The site on this target, a retrotransposon Copia-like N-terminal domain-containing protein from Pentapetalae, posed a problem of mixed chemistry. Its helices and loops placed aliphatic and aromatic side chains beside carboxylates, so a binder had to cover greasy surface without stranding the neighboring charges. All structures and effects described here were computed, and none was measured.

Target sequence: MTGKEKTSPKFEDPNHPLYLHHSDHPGVVLVSQPLAEDNYSTWSRAMMMALRAKNKVGFVDGSLEKPGSSSADELQQWNRCNDMVKSWLLNSLSREIAPSVIYCDLALEIWALEIWVELKERF

Starting binder, a 114-residue nanobody: QVQLQESGGGLVQAGGSLRLSCAASGSNISTSLNGWYRQAPGKQREFVAISVRDFKQYAGSVKGRFTISRDNAKNTVYLQMNSLEPEDTAVYYCNVLQRGGRYWGQGTQVTVSA

Numbering is sequential along each chain and follows no antibody scheme. At the start, the nanobody's framework lay against target L106, L108 and the loop around E65, its CDR2 reached the helix bearing A112 and W116, and its CDR3 ran from Y103 across to F123. Each candidate was built on the running best and compared with it.

## Candidate 1: R99W

Binder R99, in CDR3, packed against target F123. Tryptophan in its place gave a predicted loss. The model could no longer place the nanobody reliably, perhaps because the rigid indole fitted poorly where a flexible chain had lain.

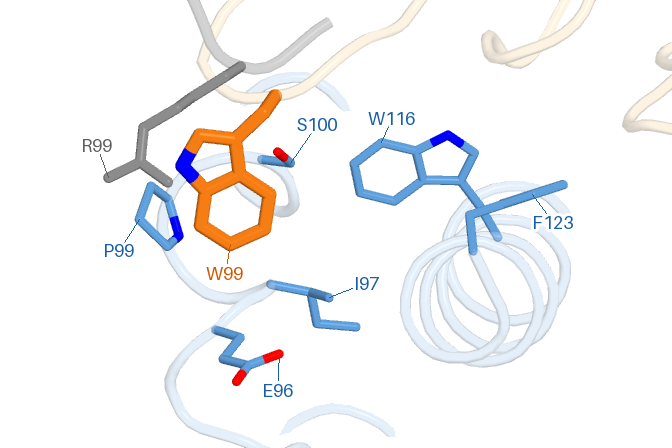
R99W near target E96, S100, W116 and F123, with the old side chain gray, the new one orange and target residues blue. Dashes in these pictures mark polar contacts in a single prediction; the text follows the consensus of the predictions, so the two can differ.

## Candidate 2: S30Q/G101F

Binder S30 in CDR1 had no consistent partner, and G101 in CDR3 only grazed target Y103. Predicted binding was weaker with the pair, and the docking became uncertain. Replacing glycine may have strained the loop, but the two effects could not be separated.

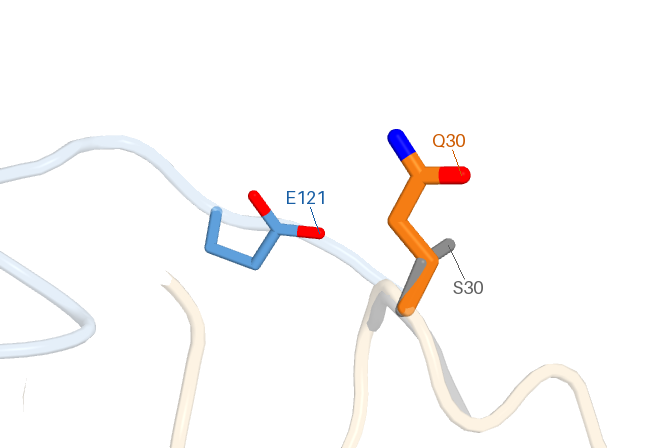
S30Q near target E121, overlaid on the running best.

## Candidate 3: R53N/R102T

Binder R53 in CDR2 packed on target L119 and E121, forming a salt bridge with the latter. Binder R102 in CDR3 lay on target Y103, hydrogen-bonded to its backbone and paired with D105 and E109. Replacing both arginines was predicted to diminish binding sharply. No dependable complex emerged, plausibly because cations had been withdrawn from an acidic surface, though neither substitution could be blamed individually.

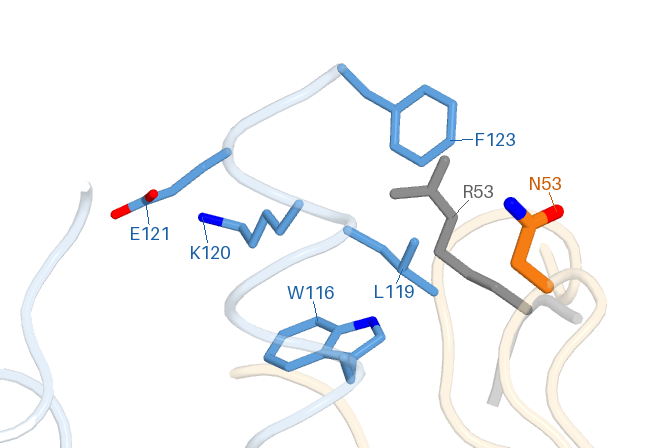
R53N beside target W116, L119, K120 and E121.

## Candidate 4: R102H

Here binder R102 alone was changed, at its junction with target Y103, D105 and E109. The result was a large predicted loss, with no settled binding mode. Histidine is shorter and mostly neutral, so it probably could not satisfy the carboxylates.

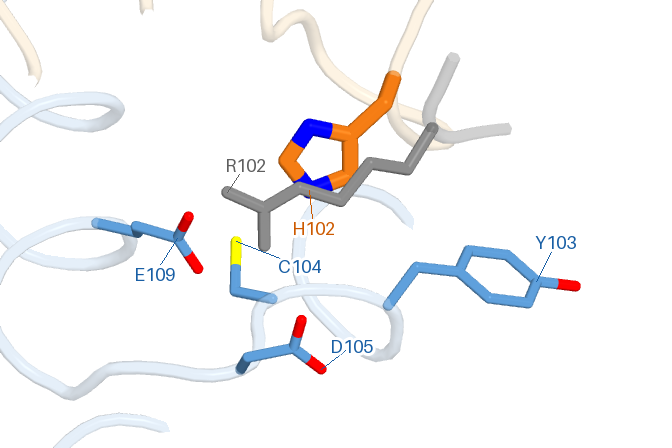
R102H among target Y103, C104, D105 and E109.

## Candidate 5: G101F/R102H

These substitutions replaced the binder glycine that brushed target Y103 and the arginine that engaged Y103, D105 and E109. This was a much poorer predicted binder, again without a trustworthy pose. R102H had been enough for such a drop, and the added phenyl ring offered no rescue.

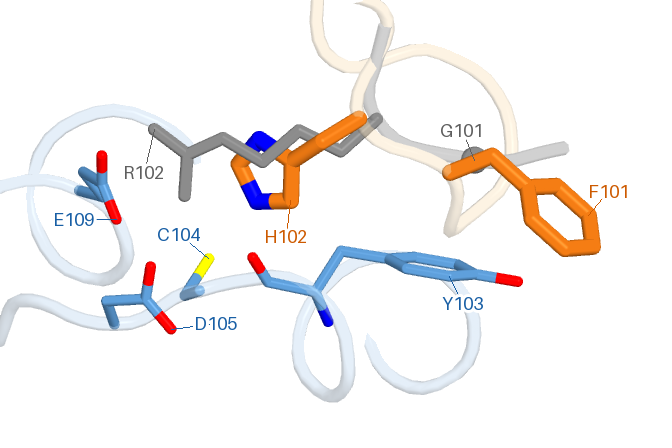
G101F/R102H near target Y103, D105 and E109, overlaid on the running best.

## Candidate 6: L33K

Binder L33 in CDR1 made only glancing contact with target E109 and A112. With lysine there, predicted binding was far weaker, and the nanobody's placement was unresolved. Despite the nearby glutamate, the likely cost was burying a charge in largely nonpolar surroundings.

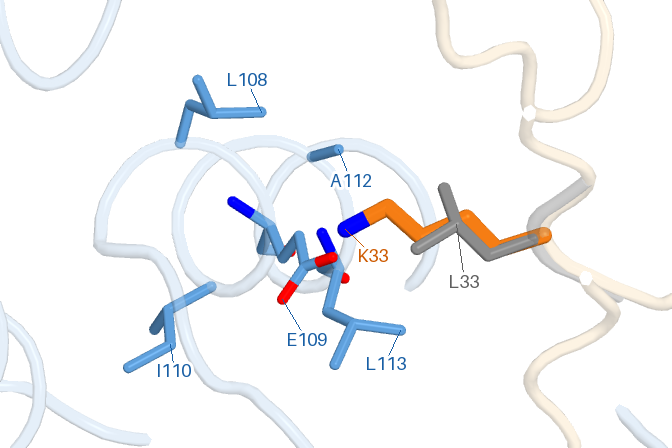
L33K facing target L108, E109, A112 and L113, overlaid on the running best.

## Candidate 7: S30Y

Tyrosine replaced binder S30, which had no regular contact with the target. Predicted binding was essentially unchanged. Y30 and binder R53 both packed on target F123, and binder Q98 and R99 gained hydrogen bonds to S100 and E96, but the R53 salt bridge to target E121 disappeared. These changes may have canceled out, and the starting design remained the running best.

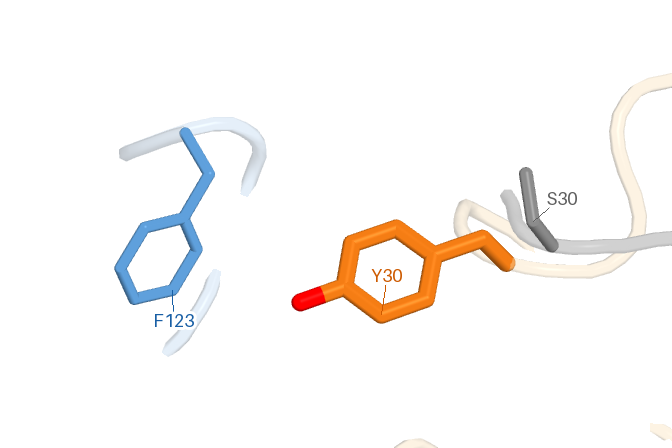
S30Y beside target F123.

## Candidate 8: S32A/Q98E

Binder S32 in CDR1 lacked a stable partner, while Q98 in CDR3 rested on target F123. The pair made no appreciable predicted difference and was dropped. A32 stayed out of contact, and E98 merely skimmed target S100 and Y103. Binder L97 picked up target C104, while the R53 bridge to E121 again vanished, suggesting that this ion pair was dispensable.

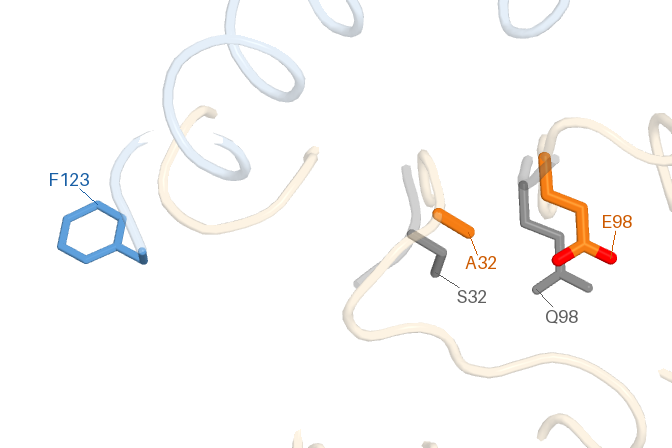
S32A/Q98E, with target F123 drawn.

## Candidate 9: R102K

Lysine took the place of binder R102, the partner of target Y103, D105 and E109. The candidate was an equivalent predicted binder and was not kept. K102 retained the Y103 packing and the E109 salt bridge, but lost the D105 pairing and the backbone hydrogen bond. Set against histidine, this suggested that a long, positively charged side chain was the real requirement.

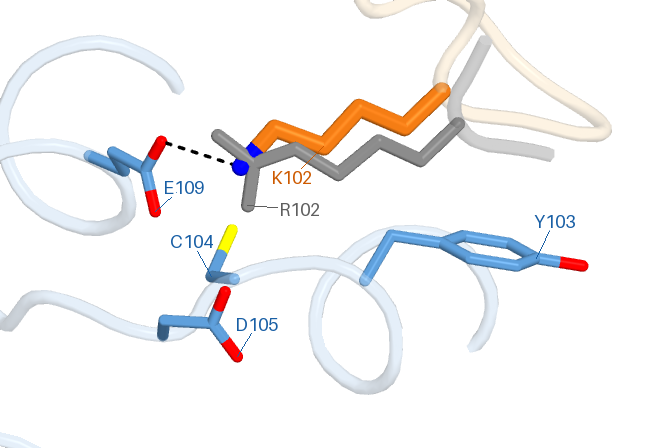
R102K among target Y103, C104, D105 and E109.

## Candidate 10: F55Y

Binder F55 in CDR2 packed against target A112 and I115. Adding a hydroxyl produced a predicted gain, and this candidate became the running best. Y55 kept both contacts. Elsewhere, binder G100 gained a backbone hydrogen bond to target Y103, and binder Q57 lost its bond to the backbone of target V60. Tyrosine may have suited the edge of the nonpolar patch, although the contacts did not clearly explain the gain.

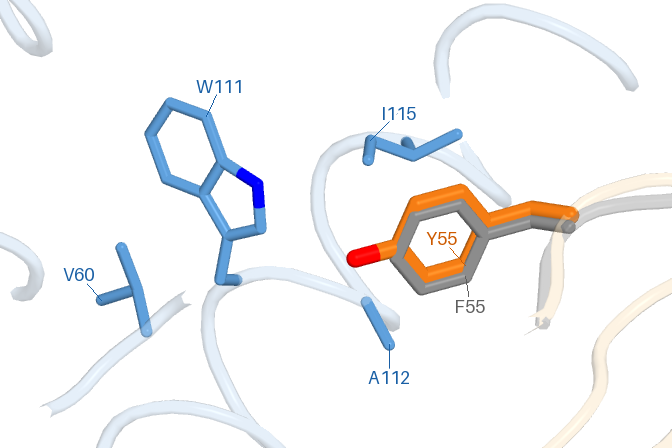
F55Y beside target V60, W111, A112 and I115.

## Candidate 11: V52I/R102K

In the new running best, binder V52 in CDR2 touched target W116, while R102 packed on Y103, bonded to its backbone and paired with E109. Changing both left predicted binding level, so neither was retained. I52 reached target A112 as well as W116, and binder L33 settled on E109. K102 lacked the backbone bond but bridged both D105 and E109, again consistent with charge and reach being what mattered.

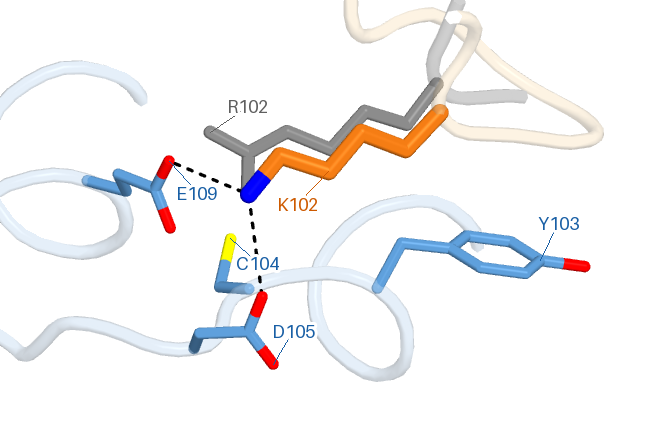
R102K against target Y103, C104, D105 and E109.

## Candidate 12: R99P

Binder R99 now formed a salt bridge with target E96 but also sat near the like charge of K120. Proline was neutral in the prediction and was not adopted. It only brushed target S100, so an attraction and a repulsion may have been removed together. Arginine thus seemed unnecessary here, which pointed to bulk as tryptophan's earlier problem.

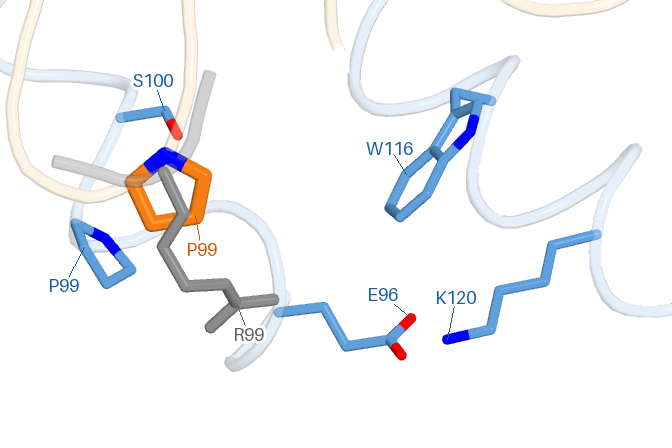
R99P near target E96, P99, S100 and K120.

## Candidate 13: L97I

Binder L97 in CDR3 packed on target Y103 and L113. Its isomer was predicted to boost binding and joined F55Y in the running best. I97 packed on target S100 and C104 instead. Binder L33 gained contact with E109, V52 with A112, and R99 made a backbone hydrogen bond to S100. With size and polarity unchanged, branching closer to the backbone probably seated CDR3 better.

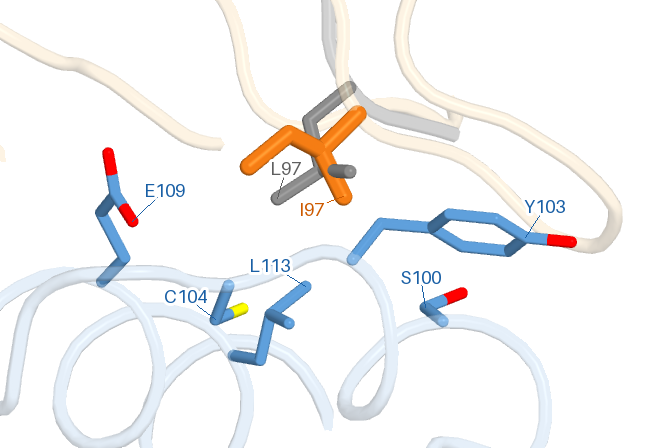
L97I among target S100, Y103, C104 and L113.

## Candidate 14: V52I

Binder V52 lay against target A112 and W116. Enlarging it to isoleucine brought neither a predicted gain nor a loss, and valine stayed. I52 touched the same residues, so the extra carbon apparently found nothing useful to fill.

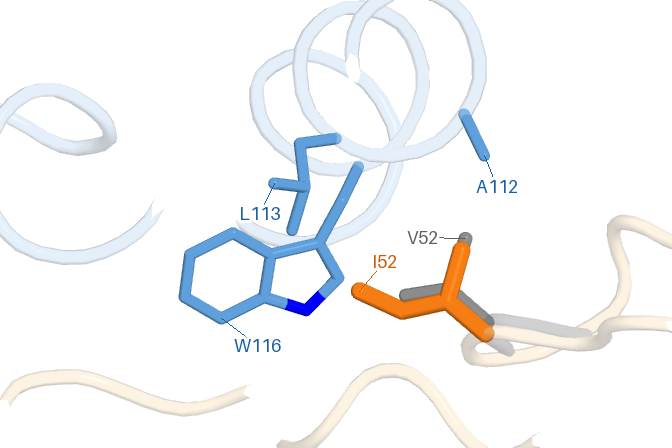
V52I against target A112, L113 and W116.

## Candidate 15: R53G/G100R

By this point binder R53 packed along target W116, L119 and K120, and G100 in CDR3 hydrogen-bonded to Y103 through its backbone. Predicted binding was stronger with the two substitutions, and both entered the running best. G53 had little contact beyond a light touch on W116, while R100 kept the backbone bond without gaining a salt bridge. Moving a cation away from target K120 may have helped, but the contacts did not establish this, and neither change was tested alone.

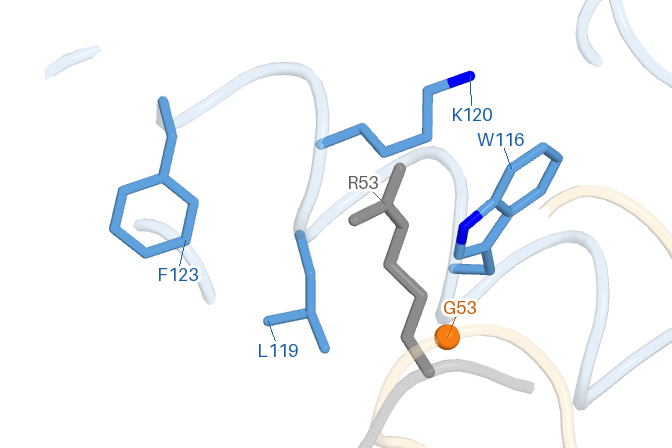
R53G beside target W116, L119, K120 and F123.

## Candidate 16: Q98D

Binder Q98 was only lightly in contact with target S100 and Y103. With aspartate, predicted binding held steady, and the running best stood. D98 made a backbone hydrogen bond to target S100, and binder R99 bonded to the backbone of E96. As with the earlier glutamate, an acidic side chain seemed tolerated but found no partner of its own.

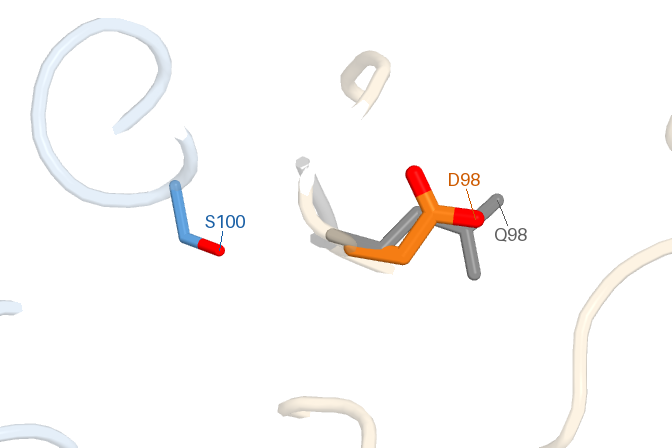
Q98D beside target S100.

## The final design

The best design was candidate 15, carrying R53G/F55Y/L97I/G100R. It was a far better predicted binder than the start, with a confidently modelled interface in which binder Y55 also hydrogen-bonded to target W111.

Final sequence: QVQLQESGGGLVQAGGSLRLSCAASGSNISTSLNGWYRQAPGKQREFVAISVGDYKQYAGSVKGRFTISRDNAKNTVYLQMNSLEPEDTAVYYCNVIQRRGRYWGQGTQVTVSA

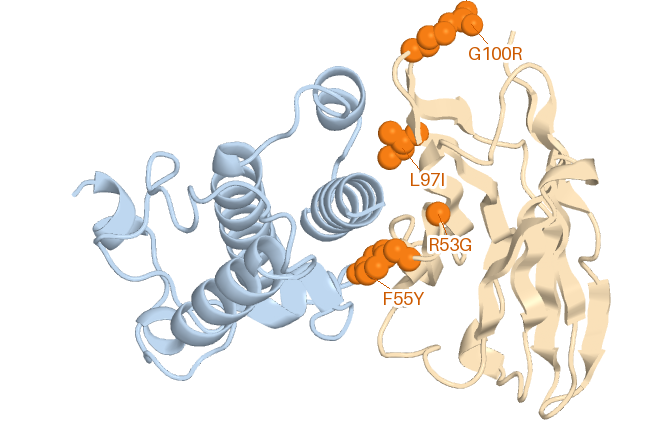
The final complex, with the target pale blue, the binder pale orange and side chains that differ from the start as orange spheres.

## What the target wanted

The predictions favored a long cation at binder position 102, arginine or lysine, lying on target Y103 and reaching the D105/E109 acids. Around it they favored well-fitted nonpolar side chains: isoleucine at 97 against target S100, Y103 and C104, leucine at 33 against E109 and L113, and valine or isoleucine at 52 against A112 and W116. Tyrosine was preferred at 55, where it could both pack and hydrogen-bond. Glycine at 53 and arginine at 100 were supported only as a pair.

The framework supplied much of the remaining interface. Binder F47 covered target L106 and L108, Y37 bonded to E109, and G60 and S61 held the loop at G62 and E65. These positions were never varied, nor was binder E46, which remained close to the like charge of target E65.

The predictions argued against histidine at 102, lysine at 33 and tryptophan at 99. Both candidates with phenylalanine at 101 also fared poorly, though it was never isolated. Extra peripheral contacts from positions 30 and 98 brought no net predicted benefit.